Nanobody mutations against a JAB domain-containing protein

The target is a JAB domain-containing protein from Bacillales.

Target sequence: MQNEDREVFLLLIFNTKMRLIAIHRCSIGTINAAMVTPREVFKTAILNNASCIAVAHNHPSSDPTESKEDIEVTKKLLKAGDILGIPLIDHIIVAAHTDEYVSFKEKGII

Starting nanobody, numbered sequentially along the chain: QVQLVESGGGLVQAGDSLRVSCAGSGFISSFIFLGWFRQAPGKEREFVASIVLGVLKQYADSVRGRFTISRDNAESMMYLQMNSLKPEDTAVYYCAAIGLDGEDIRINDDSYYWGQGTQVTVSS

Predicted starting complex, target first:
Amino acid sequence: MQNEDREVFLLLIFNTKMRLIAIHRCSIGTINAAMVTPREVFKTAILNNASCIAVAHNHPSSDPTESKEDIEVTKKLLKAGDILGIPLIDHIIVAAHTDEYVSFKEKGII
Amino acid sequence: QVQLVESGGGLVQAGDSLRVSCAGSGFISSFIFLGWFRQAPGKEREFVASIVLGVLKQYADSVRGRFTISRDNAESMMYLQMNSLKPEDTAVYYCAAIGLDGEDIRINDDSYYWGQGTQVTVSS
């Protein structure tokens, strides 16, 4: 992810033992690549028997700072996850060409 | 093309500490998962610890609080610090990695690049 020139959005799916069991790339390939919706995320999570999920995406810039849109989608995924019993445990943003990242759990947003 | 090489195994006494290392050669920029598994004689390979995306750390219950996983991106190294070792920790320790080679990955044993393993023996 850190070496991607374009924005890539990943869904990480975990079982009850917190083992990673699936990785889904939400590749949209358009200027509106931020159209990640709770419906698509949780459809995929359910189909893969998720116990919980994490999401991650990259910023092609060297700045991993979350946007307002990142916060808003995270809040929606938190609410949907609580309802469905598939909690979102973190949202991670990585930046190009650096080891810097943002974890919404570390920042207390989750 | 990905090669993983473990080192640092050995014979120690119960209560001792030991650090095992995993060196990655070749292509490392796509690793989503880095982790450790172990296999004792006559038992199935079991999960020990992982780092997902360099941030999300997970541990098996049997090692939580005693083992610490870490990595050094600049050196392409992963470590497992094992404290308060018990005879039950005796096993071959394997490092494992998953790269992002396709769009979707349903994970099974074939999804991992595996190292050859390093023996850790804890005498009572």
């Amino acid at each position: 992810m850190q070496n991607e020139d374009r924005e890539v959005f990943l869904l990480l799916i975990f079982n009850t033992k917190m083992r990673l069991i699936a990785i889904h790339r939400c590749s949209i390939g358009t200027i509106n690549a931020a159209m990640v919706t709770p419906r698509e995320v949780f459809k995929t999570a359910i189909l893969n028997n998720a116990s919980c999920i994490a999401v991650a995406h990259n910023h092609p810039s060297s700045d991993p700072t979350e946007s307002k849109e990142d916060i808003e989608v995270t809040k929606k995924l938190l609410k949907a996850g609580d309802i469905l019993g598939i909690p979102l445990i973190d949202h991670i943003i990585v930046a190009a060409h650096t080891d810097e990242y943002v974890s919404f759990k570390e920042k207390g947003i989750i | 093309q990905v090669q993983l090489v473990e080192s640092g195994g050995g014979l120690v006494q119960a209560g001792d500490s030991l650090r095992v290392s995993c060196a990655g050669s070749g292509f490392i920029s796509s690793f989503i998962f880095l982790g450790w598994f172990r296999q004792a004689p006559g038992k199935e390979r079991e999960f020990v610890a992982s780092i997902v995306l360099g941030v999300l750390k997970q541990y098996a219950d049997s090692v939580r609080g005693r083992f610490t996983i870490s990595r050094d991106n600049a050196e392409s190294m992963m470590y497992l610090q094992m404290n308060s070792l018990k005879p039950e920790d005796t096993a071959v320790y394997y490092c494992a990695a998953i790269g992002l080679d396709g769009e979707d990955i349903r994970i099974n044993d074939d999804s991992y690049y595996w190292g050859q393993g390093t023996q850790v023996t804890v005498s009572s």

All structures and binding effects here are computed, not measured.

Q: Suppose I105L is introduced into the binder. What happens to its predicted binding?

A: Probably little changes. In CDR3, either residue lies against target I23 and makes a backbone hydrogen bond with it, which needs no particular side chain. In CDR2, the binder's L56 shifts from target D90 and I92 to F14, with no evident net benefit. The starting design stays.

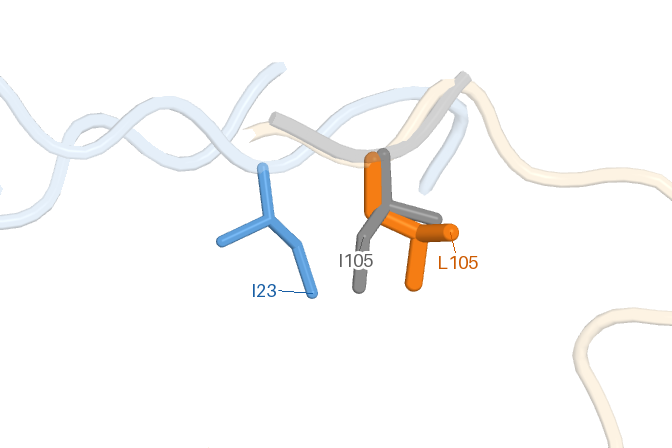
I105L beside target I23, with the old side chain gray, the new one orange and target residues blue. Dashes in these pictures mark polar contacts in a single prediction; a bond that most other predictions lack is treated as absent in the text.

Q: Claim: the D104F candidate binds better than the best design so far. Agree or disagree?

A: Agree, it is predicted to bind better. The CDR3 aspartate hydrogen-bonds to target H24 and the backbone of R25. Phenylalanine gives up those bonds and rests against target A22, H24 and N48, while the binder's I32 gains contact with target L10. Shedding a charge that is costly to shield from water may matter as much as adding the ring. D104F is carried forward.

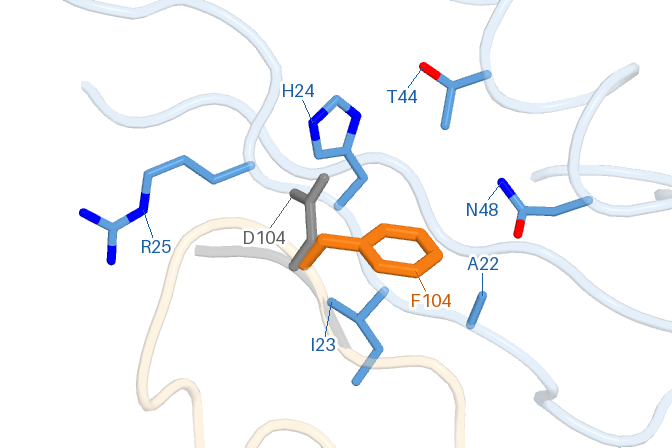
D104F with target A22, H24, R25 and N48.

Q: True or false: with L56I+Q58N, the binder no longer binds as well as the best design so far.

A: False; predicted binding improves. In CDR2, isoleucine 56 keeps the leucine's contacts with target F14 and I92 but leaves the charged D90. Asparagine 58 touches target M18 as glutamine does, and its shorter side chain adds hydrogen bonds to the backbone of K17 and M18. Either mutation could be responsible, and both join D104F in the best design so far.

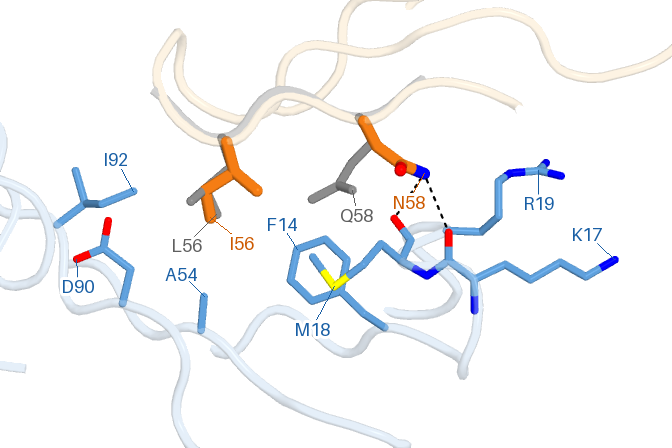
L56I+Q58N with target F14, K17, M18, D90 and I92.

Q: True or false: N58L+R106S makes the binder weaker.

A: True, it is predicted to be far weaker. Leucine 58 contacts target F14, M18 and I89 but cannot make the asparagine's hydrogen bonds. In CDR3, serine 106 only grazes target I21 and loses the arginine's bond to N48. The framework bond from binder N73 to target D99 also disappears. The added nonpolar contact apparently fails to cover these losses, though neither mutation can be singled out. Both are dropped.

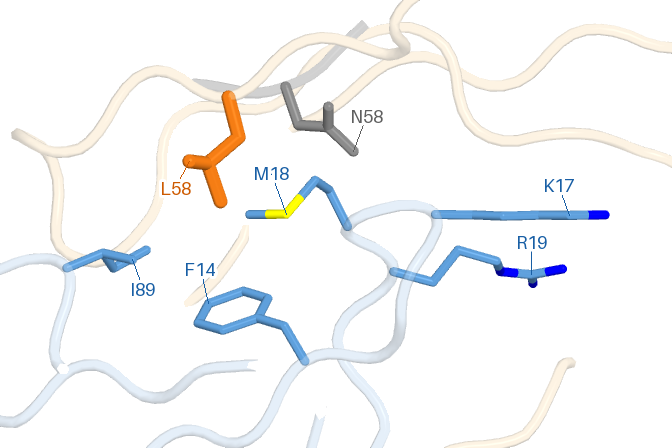
N58L with target F14, K17, M18 and I89.

Q: Does N58T improve or worsen binding to the target?

A: Neither; it looks neutral in the prediction. Threonine loses the hydrogen bond to the backbone of target K17 but still touches M18 and bonds to its backbone. A small polar side chain with one such bond seems sufficient. The binder retains N58.

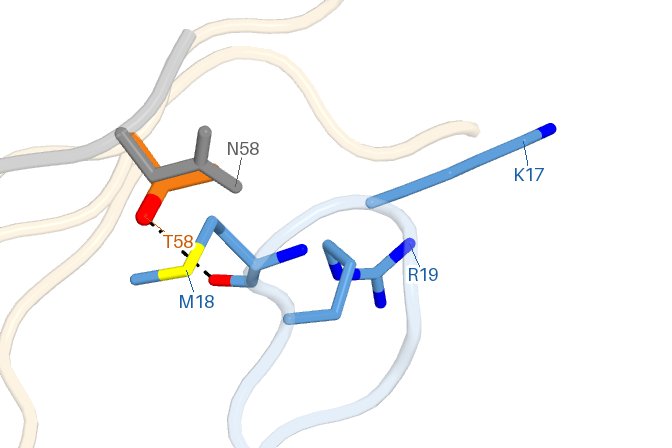
N58T beside target K17, M18 and R19.

Q: Suppose the binder takes L53Y. How is its binding expected to respond?

A: It would probably weaken sharply. This CDR2 leucine sits against target L12 and I92. Tyrosine keeps I92, leaves L12 and reaches L10, A56 and V94. It touches more residues, but its large ring and polar hydroxyl probably fit this nonpolar strand surface poorly. Leucine stays.

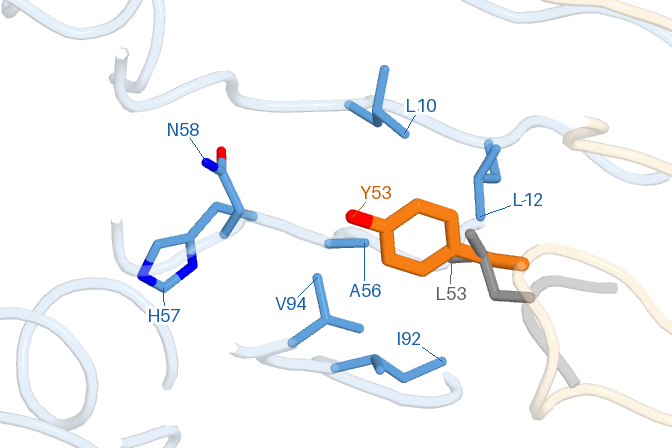
L53Y among target L10, L12, A56, I92 and V94.

Q: Claim: N58Q+I105W gives a better binder than the best design so far. Agree or disagree?

A: Disagree; modelled binding is worse. Glutamine 58 still touches target M18 but loses both hydrogen bonds to the K17 and M18 backbone. Tryptophan 105 keeps the backbone pairing with target I23 and adds no contact. The lost bonds are a plausible cause, although a cost from the bulky tryptophan cannot be excluded. Neither is kept.

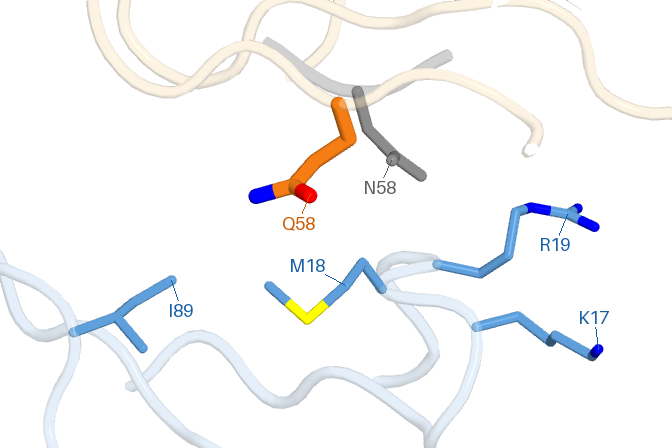
N58Q beside target K17, M18 and R19.

Q: True or false: with F104T, the binder falls behind the best design so far.

A: False; it is predicted to bind about as well. Threonine gives up the ring's contacts with target A22, H24 and N48 and merely brushes I23. Those contacts appear dispensable, which suggests that the gain from D104F owes more to removing aspartate. F104 remains.

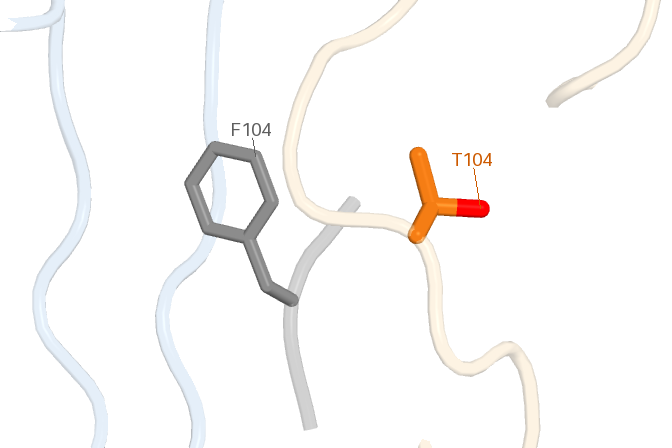
F104T, with the old binder laid onto the new pose and no target residue close enough to draw.

Q: True or false: N58W weakens the binder's hold on the target.

A: True, and the computed loss is large. Tryptophan touches target M18 but makes neither of the asparagine's hydrogen bonds, and the binder's I56 loses contact with target F14. The big ring probably cannot fit where a short polar group meets the loop backbone. It is discarded.

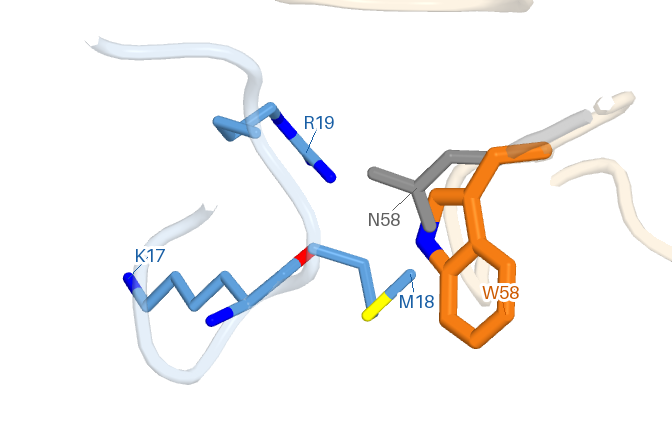
N58W beside target K17, M18 and R19.

Q: Can you tell whether S29F+L100S helps or hurts binding?

A: It does neither, by prediction. In CDR1, serine 29 hardly reaches target Q2, and phenylalanine finds no lasting contact. In CDR3, serine 100 trades the leucine's contacts with target M1, L10 and R25 for a hydrogen bond from its own backbone to R25. That bond may compensate, or the leucine may contribute little. The pair is not adopted.

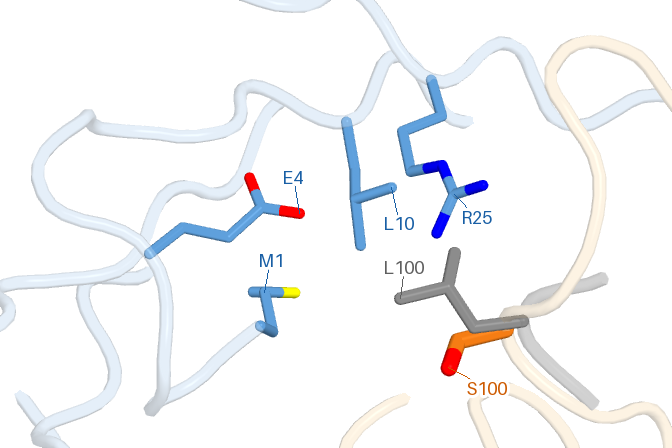
L100S with target M1, L10 and R25.

Q: Suppose F33Y+I56E goes into the binder. What does that do to predicted binding?

A: It likely weakens. In CDR1, tyrosine 33 lies against target L20 just as phenylalanine does. Glutamate 56 keeps target I92, loses F14 and forms a salt bridge with target K105, but also brings its negative charge close to D90. The binder's L53 loses target L12 as well. Repulsion and lost nonpolar contact may outweigh the salt bridge, though the tyrosine could contribute. Both are set aside.

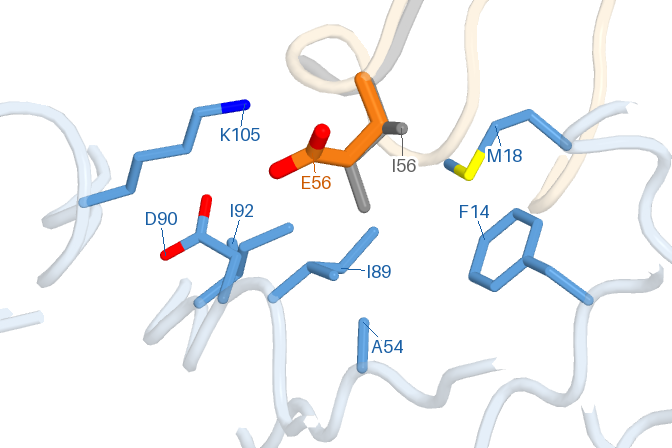
I56E with target F14, D90, I92 and K105.

Q: Claim: R106Y binds better than the best design so far. Agree or disagree?

A: Disagree; it is predicted to be about equal. Tyrosine loses the arginine's hydrogen bond to target N48 and only skims I21 and N48, while the binder's I105 regains side-chain contact with target I23. The bond seems nonessential, which points tentatively to position 58 as the trouble in N58L+R106S. R106 stays.

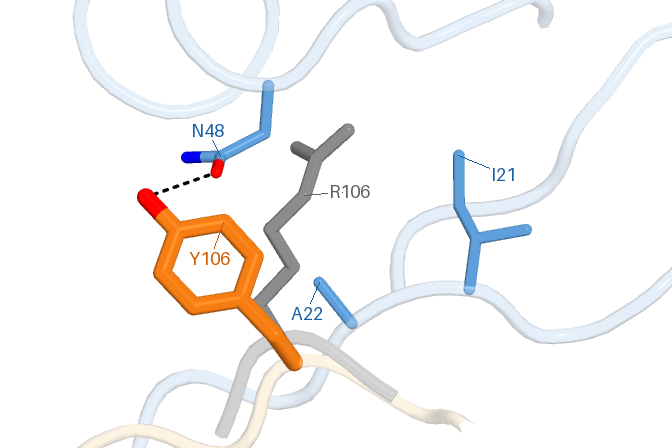
R106Y near target I21, A22 and N48.

Q: True or false: with S29E+I107V, the binder no longer matches the best design so far.

A: False; modelled binding is much the same. Glutamate 29 makes no persistent target contact. In CDR3, valine 107 loses the isoleucine's contacts with target A22 and I23 but retains L20, I21 and the backbone hydrogen bond with I21. The binder's I105 picks up target I23, perhaps making up for the smaller side chain. Neither mutation is carried forward.

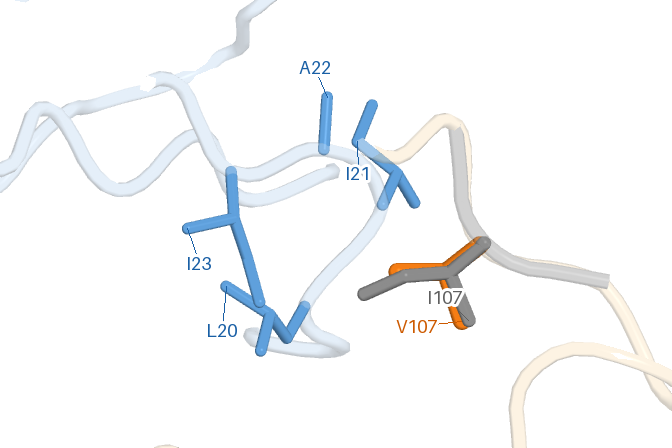
I107V along target L20, I21, A22 and I23.

Q: True or false: I32F+I105L makes a weaker binder.

A: True, much weaker in the prediction. In CDR1, isoleucine 32 spans target L10 and I23, whereas phenylalanine touches only I23. Leucine 105 preserves the backbone pairing with I23. Since I105L alone looks neutral in the starting design, a poorly fitting ring at 32 is the likelier cause, though this candidate does not isolate it. Both are left out.

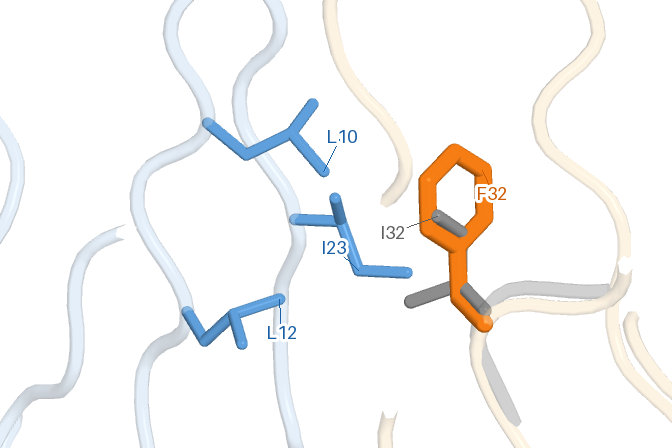
I32F with target L10, L12 and I23.

Q: Does I32Y improve binding or worsen it?

A: It is predicted to worsen it. Tyrosine keeps both of the isoleucine's partners, target L10 and I23. Nearby, the binder's L100 loses target L10 and its V52 gains target L12. These small shifts do not fully explain the result, but both aromatic replacements fare badly, suggesting that this spot suits a compact aliphatic side chain. I32 is retained.

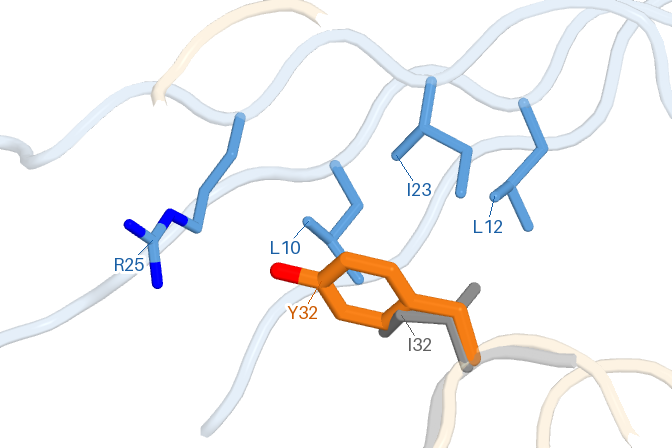
I32Y with target L10, L12, I23 and R25.

Q: Suppose I56L+I107L is introduced. What happens to the expected binding?

A: It probably weakens. Leucine 56 keeps target I92 but loses F14. Leucine 107 holds on to target L20, I21, A22 and the backbone bond with I21, but loses I23. Hydrophobicity hardly changes, so shape may matter: isoleucine and valine branch closer to the backbone than leucine does. The two effects cannot be separated, and both isoleucines stay.

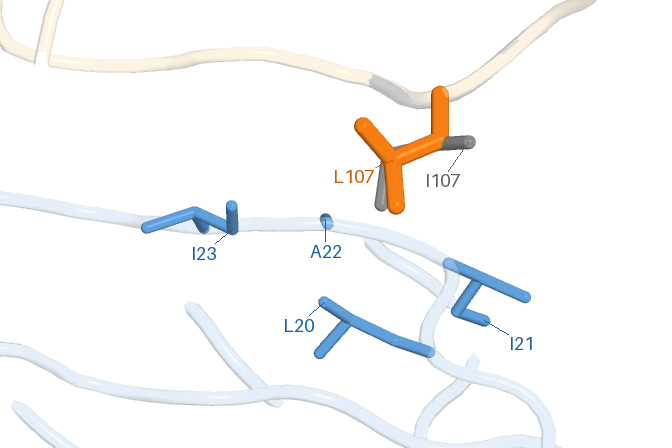
I107L along target L20, I21, A22 and I23.

The best design overall carries L56I+Q58N+D104F. It is predicted to bind far better than the starting nanobody, with a confidently modelled interface.

Final sequence: QVQLVESGGGLVQAGDSLRVSCAGSGFISSFIFLGWFRQAPGKEREFVASIVLGVIKNYADSVRGRFTISRDNAESMMYLQMNSLKPEDTAVYYCAAIGLDGEFIRINDDSYYWGQGTQVTVSS

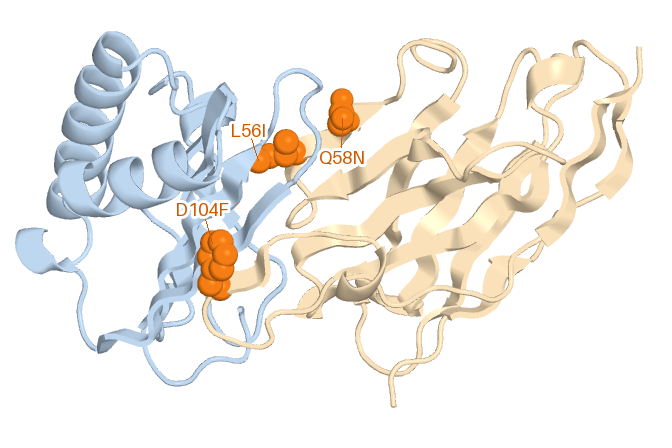
The final complex, with the target pale blue, the binder pale orange and side chains that differ from the start as orange spheres.

The predictions favor a binder that covers the target's nonpolar strand surface with compact aliphatic side chains: I32 on target L10 and I23, L53 on L12 and I92, V55 on I92 and Y101, and I56 on F14 and I92. CDR3 pairs its backbone with target I21, I23 and R25 through binder positions 107, 105 and 103, with isoleucine or valine suiting 107. Position 58 does best with a small polar residue, asparagine or threonine, bonded to the backbone at target M18. Position 104 does well with uncharged phenylalanine or threonine. Binder F33 on target L20, F47 on R19 and N73 on D99 round out the interface, though their individual worth is unknown.

Positions 29, 100 and 106 appear to tolerate some change. The predictions argue against aromatic rings at 32 and 53, tryptophan at 58 and aspartate at 104. Less certainly, because the evidence comes from paired mutations, they disfavor leucine or glutamine at 58, leucine at both 56 and 107, and a negative charge at 56 beside target D90.